# Substitutions in a minibinder against a Nudix hydrolase domain protein

The target is a Nudix hydrolase domain-containing protein from unclassified Candidatus Omnitrophota.

Target sequence: MAKFRREHSSGGIIFKDRNAKLEVALISRINPRGKKVWCLPKGKVEKGESPEEAATREVREETGMSADIIKKLGSINYWFVSPEDKSRVYKTVDFYLMEYKSGSPREHDWEVEEVKWLDIDAAVKIMEYPSEREMMLKAKRELIKAQKGGGE

Starting binder sequence: NSNMTPSERILREKQLELVRFLAEELPEVAKIIAKNMGMTFDEIIKFLTDNPHKVHNVILDHSEDFSDEQAARLFAFRLKKFGPQ

Computed backbone of the complex, before any changes:
């Protein structure tokens, strides 16, 4: 019996504007080779949960922060073999642009090593995954557009 | 359309490669999909060629009707072309 399955995750790029300086939040994890890698907060969409609700929940769980969704940035799609059960998975990850509201970085999610605010250009430079960097570049374009549109 | 980013054009080209793979190497899979959707073989190939962004979900929606060999060949192609970063 053929077993293709879908997996749906959702996450966010959290920003804040400090004196016209745009900062975004990244998380780090230690990969199996012991390397610290910087990436976006995300996790599986749970049964009965919208992708937006999952993004908000995963951001809170992984970063200790609350943020409001501004808009959807887009999706990343790829095929992989699940290491747990060898199933053939089509994964979709939805990413949202999210405005920081409250909370502070936490170390207590055992899977997350560190949470850090960075200038958005610095964030792009250290991010591990090309598809997430492209998503960050989309976020930057949207944030710059919003700043310029405000001056009408 | 003509305003696609370079990344979007590359993705569309890979999706079209998968549609061609169905038509040329796995026509029996395309026939299963066509039957399930009430279309002819030529109609499903044209539909997917015109809507390449739908190819993965269309295949997934009908995959329970594929043989194990057909599923494995589709997966190998898709992993090679659409695998992780």
């Amino acid at each position: 019996m053929a077993k293709f399955r879908r997996e749906h995750s959702s996450g966010g790029i959290i920003f804040k504007d400090r004196n016209a300086k745009l900062e975004v939040a990244l998380i780090s994890r230690i990969n199996p080779r012991g390397k610290k890698v910087w990436c976006l907060p995300k996790g599986k969409v749970e049964k009965g949960e919208s992708p937006e609700e999952a993004a908000t929940r995963e951001v809170r769980e992984e970063t200790g922060m609350s943020a409001d969704i501004i808009k959807k940035l887009g999706s990343i799609n790829y095929w992989f073999v699940s290491p747990e059960d060898k199933s053939r998975v089509y994964k979709t990850v939805d990413f949202y642009l999210m405005e920081y509201k409250s909370g502070s970085p936490r170390e207590h999610d055992w899977e997350v090593e560190e949470v850090k605010w960075l200038d958005i250009d610095a964030a792009v430079k250290i991010m591990e995954y090309p598809s997430e960097r492209e998503m960050m570049l989309k976020a930057k374009r949207e944030l710059i557009k919003a700043q310029k549109g405000g001056g009408e | 359309n003509s305003n696609m980013t370079p990344s979007e054009r590359i993705l569309r080209e890979k999706q079209l490669e998968l549609v061609r793979f169905l038509a040329e190497e796995l026509p029996e899979v395309a026939k299963i999909i066509a039957k399930n959707m009430g279309m002819t073989f030529d109609e499903i190939i044209k539909f997917l060629t015109d809507n390449p962004h739908k190819v993965h979900n269309v295949i997934l929606d009908h995959s329970e009707d594929f043989s194990d060999e057909q599923a494995a060949r589709l997966f190998a192609f898709r992993l090679k072309k659409f695998g992780p970063q």

Every structure and binding outcome described here comes from computational prediction, and none has been measured.

1. F82K replaces an aromatic ring in the binder's fifth helix with a flexible, positively charged side chain. The starting design has no reliable placement on the target, so F82 has no known partners. If you make F82K in this binder, predicted binding goes down. The variant cannot be placed reliably either, which leaves no contacts to explain the drop. The starting sequence remains the working design.

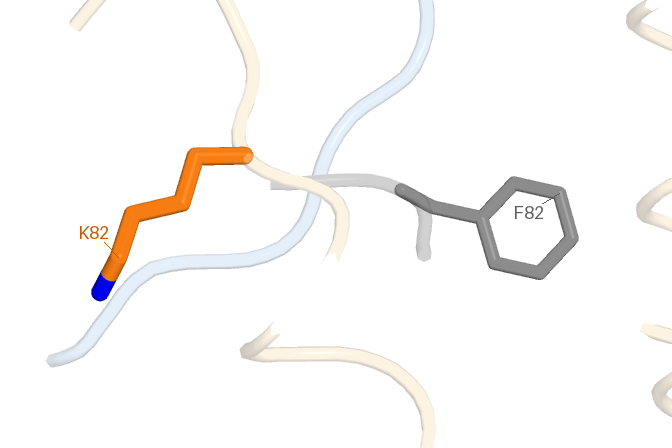
F82K, with the old binder laid onto the new pose and no target residue near enough to draw; in the close-ups, the old side chain is gray, the new one orange and target residues blue. The close-ups each come from a single predicted structure, whose polar contacts are dashed; the text counts only contacts that most of the models share.

2. R78K+F82Y makes two conservative substitutions in the fifth helix, keeping the positive charge at 78 and the ring at 82. Neither original residue has contacts we can trust. In this variant, the modelled bond with the target is weaker than in the working design. Its position on the target is still uncertain, and the loss cannot be assigned to either substitution. Both are dropped.

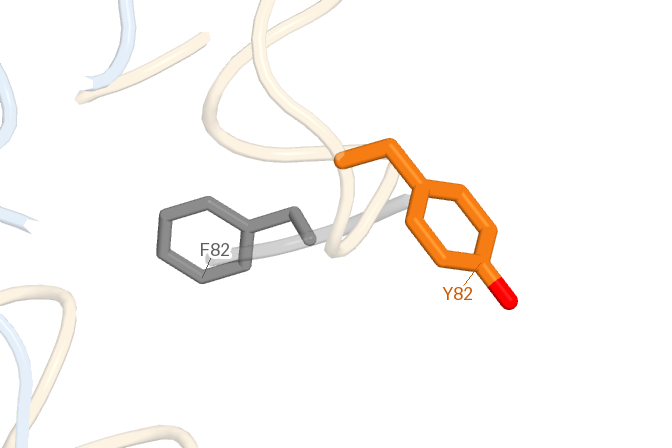
F82Y, with the old binder laid onto the new pose and no target residue near enough to draw.

3. I59F exchanges a branched hydrophobic residue in the binder's fourth helix for a larger, flat one. What I59 touches is unknown at this stage. The I59F variant is predicted to be a weaker binder than the working design. No dependable pose emerges, so the structure offers no reason, and isoleucine stays.

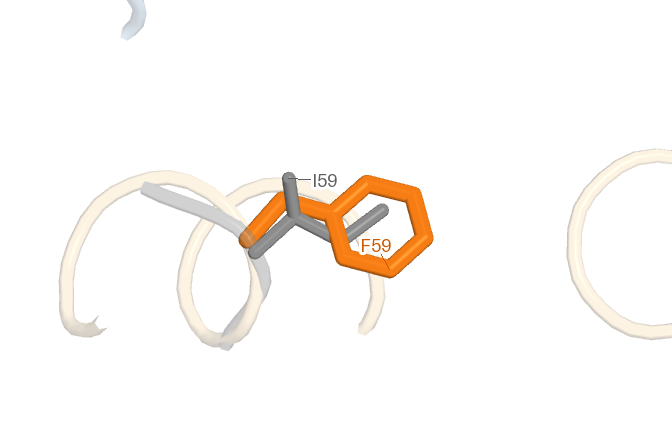
I59F, with the old binder laid onto the new pose and no target residue near enough to draw.

4. H56Q+P84I puts an amide in place of a histidine in the fourth helix and removes a proline from the binder's C-terminal loop. Neither has established partners yet. With H56Q+P84I, computed binding goes down. The complex remains unsettled. Losing proline could loosen the tail, but nothing separates that from the effect of H56Q, and neither substitution is kept.

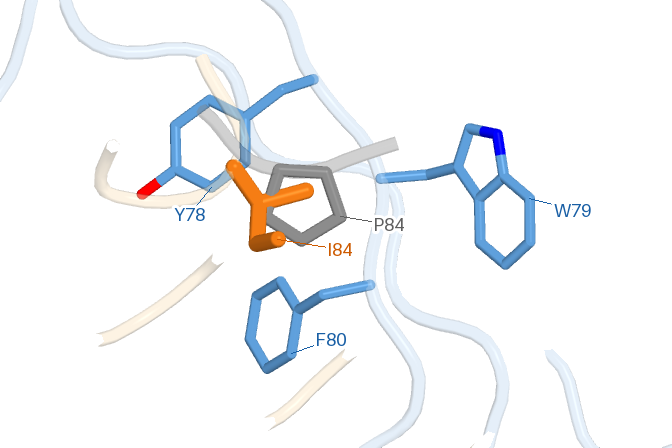
P84I, shown with target residues Y78, W79 and F80.

5. N57D turns a neutral amide in the fourth helix into a negatively charged group of nearly the same shape. N57 has no assignable contacts. In the N57D variant, the predicted bond with the target is stronger than in the working design. The binder now takes a well-defined pose, in which D57 forms a salt bridge and a backbone hydrogen bond with the target's R6. A carboxylate suits arginine's positive guanidinium group, and this pairing plausibly helps fix the binder in place. N57D becomes the working design.

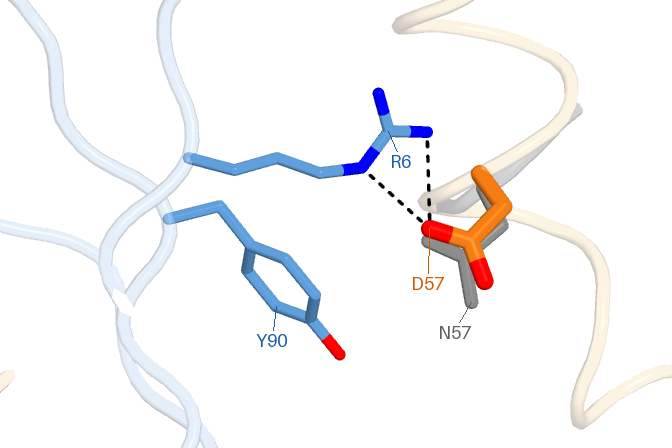
N57D, shown with target residues R6 and Y90.

6. F75A+P84A trims two binder residues to alanine. F75, in the fifth helix, nestles against the target's F4, W79, F80, V81 and R88, while P84 rests on the target's Y78 and F80. This variant is predicted to be a much weaker binder than the working design. The defined pose is lost. Alanine probably cannot cover the largely hydrophobic surface that the two rings occupied, although the share of each substitution is unknown. Both original residues stay.

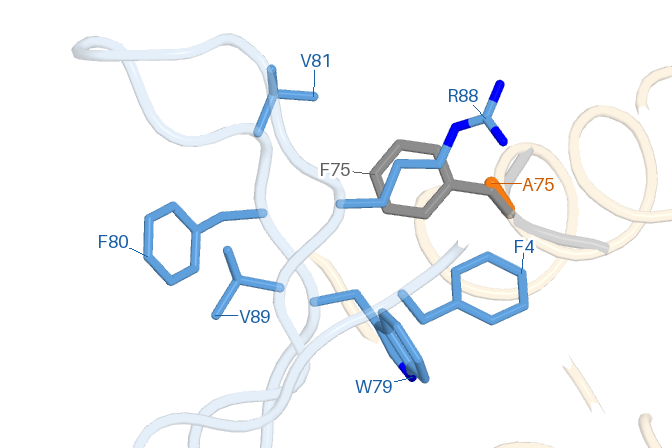
F75A, with the variant laid onto the earlier design's pose, shown with target residues F4, W79, F80, V81, R88 and V89.

7. L60A shortens a leucine in the fourth helix that lies against the target's F4, R6, W79 and Y90. If you make L60A, modelled binding falls sharply. The binder no longer has a convincing position on the target. This is a lone substitution, so the effect belongs to position 60. Leucine likely fills the space among the target's aromatic rings, where a methyl group would leave a gap. L60 is retained.

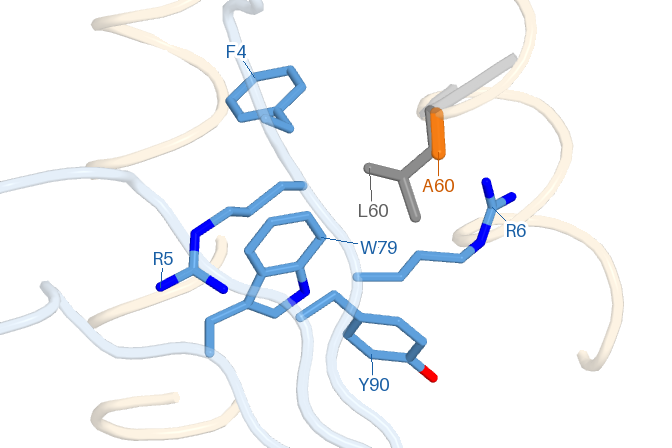
L60A, with the variant laid onto the earlier design's pose, shown with target residues F4, R5, R6, W79 and Y90.

8. E64F replaces an acidic residue in the fourth helix with an aromatic one. E64 only grazes the target's N-terminal M1, A2 and K3. In the E64F variant, the computed bond with the target is far weaker than in the working design. The pose becomes unreliable, which such light contacts do little to explain. Glutamate may suit the positive charge around the target's N-terminus and K3, or a bulky ring may be hard to accommodate there. The substitution is discarded.

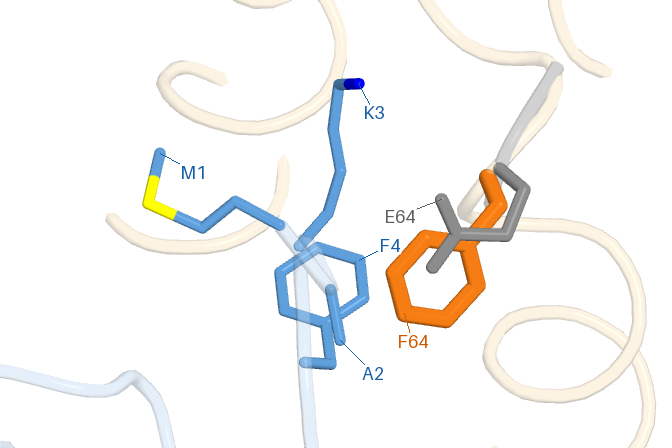
E64F, with the variant laid onto the earlier design's pose, shown with target residues M1, A2, K3 and F4.

9. Q85Y gives the binder's last residue an aromatic side chain. Q85 leans on the target's P130. The Q85Y variant is expected to be a weaker binder than the working design. Aromatic rings often stack well on proline, but here the complex loses its clear arrangement and no such contact can be confirmed. Tyrosine may be too bulky or rigid for this spot. Glutamine stays.

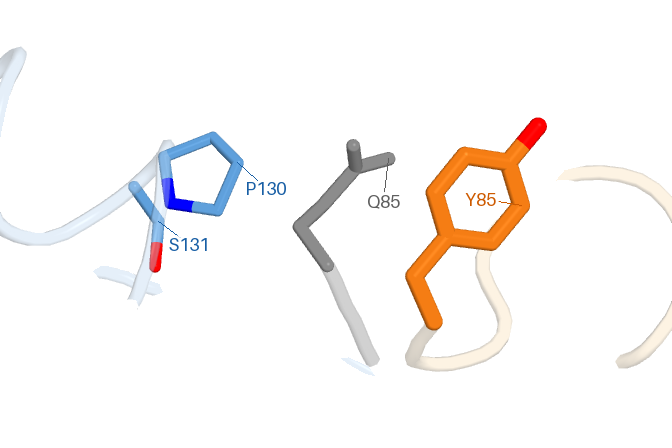
Q85Y, shown with target residues P130 and S131.

10. F75Y adds a hydroxyl to the binder ring that sits among the target's F4, W79, F80, V81 and R88. Make this substitution and predicted binding goes down. The variant has no trustworthy pose. A hydroxyl needs both room and a hydrogen-bonding partner, and this mostly nonpolar site may offer neither. Together with the alanine variant, this suggests a site that closely matches phenylalanine, which remains in place.

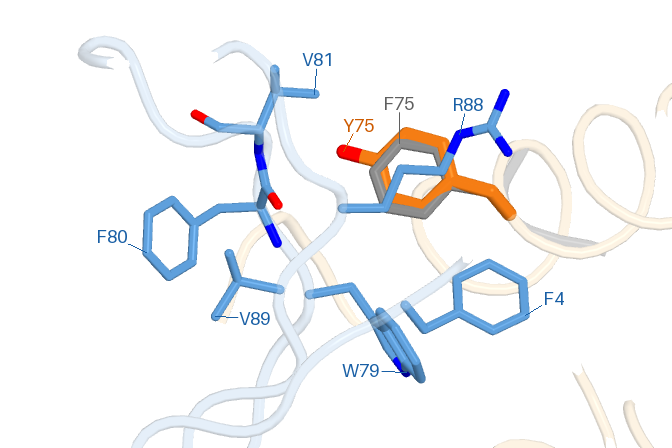
F75Y, with the variant laid onto the earlier design's pose, shown with target residues F4, W79, F80, V81, R88 and V89.

11. S7D+F75Y combines that same tyrosine with an aspartate in the binder's first helix. S7 touches the target's E134 and forms a hydrogen bond with it, while F75 occupies the patch around the target's W79. In this variant, the modelled bond with the target is weaker than in the working design. Again the placement is uncertain. Aspartate could repel E134, but F75Y already lowers predicted binding alone, so the result says little about S7D. Neither is carried forward.

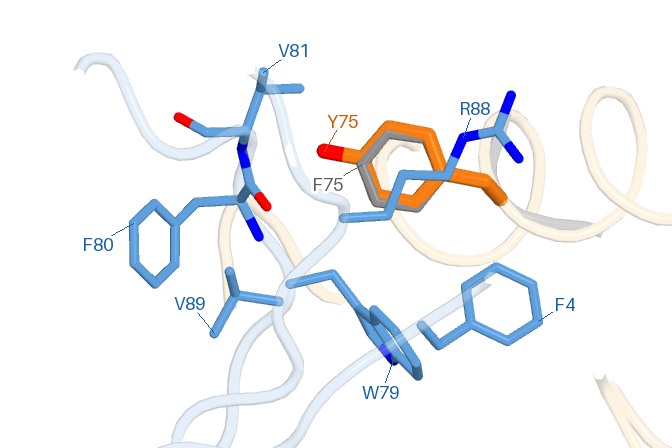
F75Y from the S7D+F75Y variant, laid onto the earlier design's pose and shown with target residues F4, W79, F80, V81, R88 and V89.

12. E64W+P84W introduces two tryptophans into the binder. E64 brushes the target's M1, A2 and K3, and P84 sits against the target's Y78 and F80. This variant is predicted to be a far weaker binder than the working design. No reliable pose survives. The result echoes E64F and fits the idea that position 64 tolerates a large neutral ring poorly, though P84W may contribute too. The working design still carries only N57D.

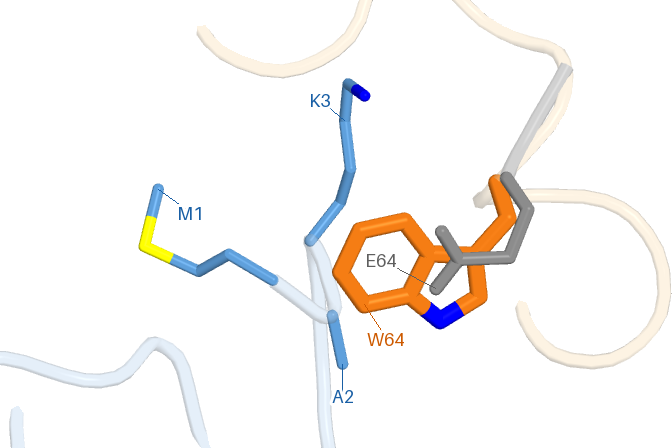
E64W, with the variant laid onto the earlier design's pose, shown with target residues M1, A2 and K3.

13. E28D+R78L shortens an acidic residue in the binder's second helix and replaces an arginine in the fifth with leucine. E28 has no persistent contact with the target, while R78 lies against the target's F4 and W79. If you make E28D+R78L, computed binding goes up by a large margin. D28 makes no lasting contact either, and L78 rests on W79. Elsewhere, the binder's I59 and L74 now reach F4 and its L60 reaches the target's R5, while Q85 loses its close contact with P130. A compact, uncharged leucine may suit this aromatic surface better than arginine and let its neighbours close around F4. That makes R78L the more natural explanation, but neither substitution is tested alone. Both join N57D in the working design.

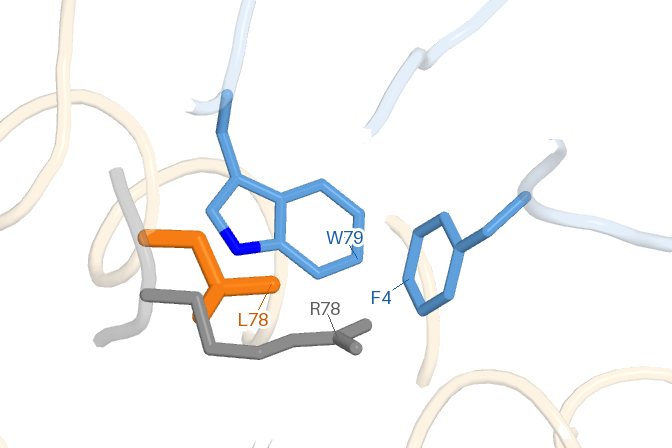
R78L, shown with target residues F4 and W79.

14. Q85L makes the binder's last residue hydrophobic. In the current working design, Q85 only skims the target's Y129 and P130. In the Q85L variant, the predicted bond with the target is about as strong as in the working design. L85 has just a glancing contact with P130, probably too little for its hydrophobicity to matter. The earlier loss with tyrosine involved a larger side chain in a different background, so this position may not accept everything. Q85 is kept.

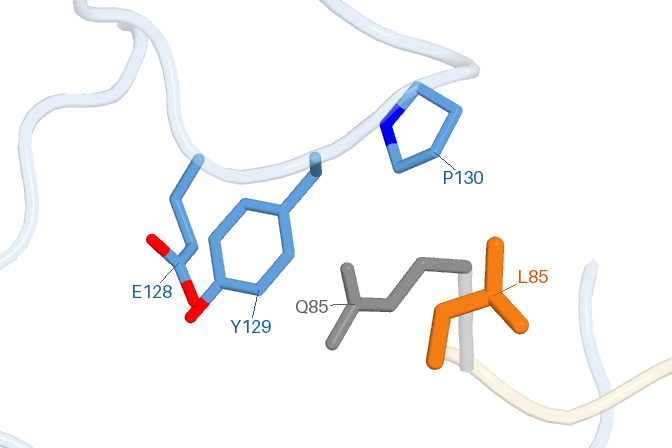
Q85L, shown with target residues E128, Y129 and P130.

15. D57H replaces the binder aspartate that forms a salt bridge with the target's R6. The D57H variant is essentially no different from the working design in modelled binding. H57 makes a hydrogen bond to R6 in place of the salt bridge. A negative charge at 57 therefore seems dispensable at this stage, even though aspartate improved on asparagine earlier. Perhaps the interface is now secure enough elsewhere for a neutral partner to suffice. D57 stays.

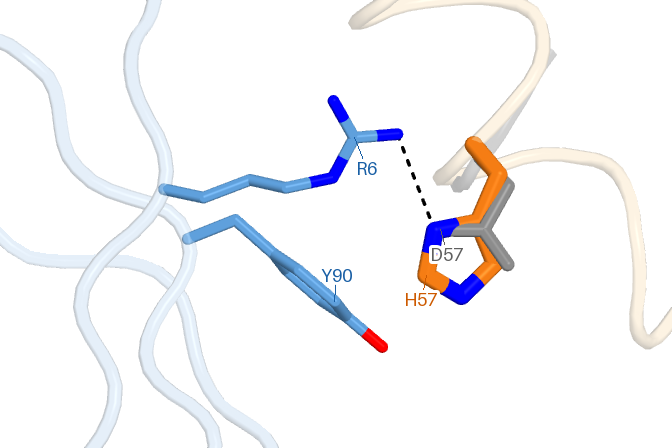
D57H, shown with target residues R6 and Y90.

16. A72V enlarges a small residue in the fifth helix that makes only faint contact with the target's R88. With A72V, predicted binding stays about level. V72 touches R88 just as lightly, and the binder's S63 gains a hydrogen bond to the backbone of the target's F4 without a clear overall benefit. Position 72 probably lies too far toward the rim for the extra bulk to help. The substitution is not adopted.

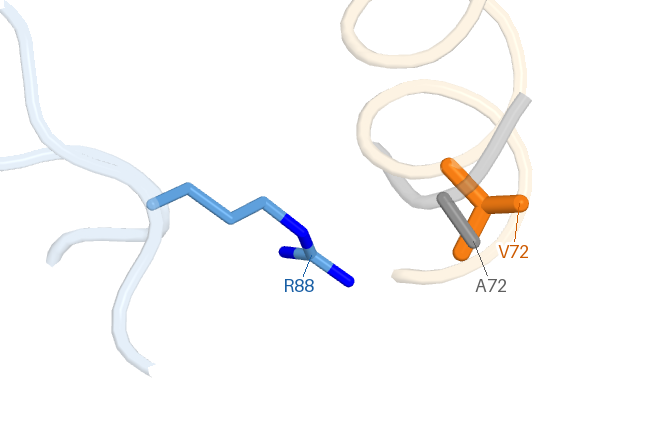
A72V, shown with target residue R88.

The best design overall is E28D+N57D+R78L. It is predicted to bind far better than the starting design, and its modelled interface is well defined.

Final binder sequence: NSNMTPSERILREKQLELVRFLAEELPDVAKIIAKNMGMTFDEIIKFLTDNPHKVHDVILDHSEDFSDEQAARLFAFLLKKFGPQ

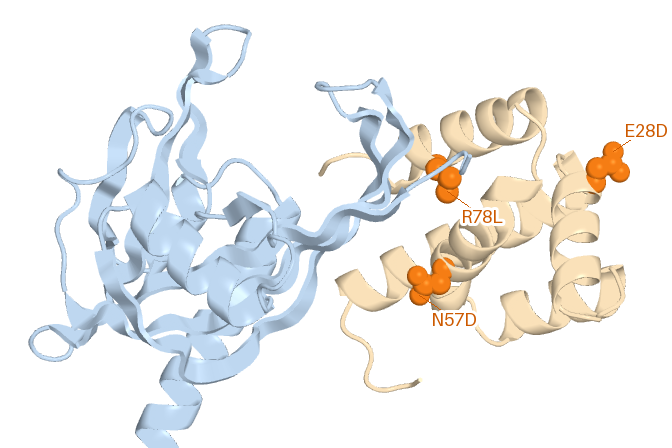
The whole final complex, with the target in pale blue, the binder in pale orange and the side chains that differ from the start as orange spheres.

For this target, the predictions favor close hydrophobic packing around its F4 and W79, supplied mainly by the binder's fourth and fifth helices. The best-supported choices are leucine at 60 and phenylalanine at 75, each of which touches both rings. Leucine at 78 adds to the cover on W79, though its benefit is seen only together with E28D. The binder's I59, S63, F66, A71 and L74 also gather around F4. Its F82 rests on W79 and shares a backbone-to-backbone hydrogen bond with it, and its P84 lies against the target's Y78 and F80.

Around that core, the predictions favor polar partners, especially acidic ones for the target's basic residues. The binder's D57 and D61 form salt bridges with R6, and histidine serves about equally well at 57 in the final background. The binder's D68 pairs with the target's K3, which also makes a backbone hydrogen bond with F66. The binder's H56 forms a hydrogen bond with W79 and leans on the target's Y90. Several of these contacts, including those of D61 and D68, are never tested by substitution.

The predictions argue against shrinking L60, adding a hydroxyl to F75, or placing an aromatic ring at 64 or 85. Phenylalanine at 59 and lysine at 82 also fare worse, although both are tried only in the starting design. Modest hydrophobic additions at the rim, such as valine at 72 or leucine at 85, bring no predicted gain.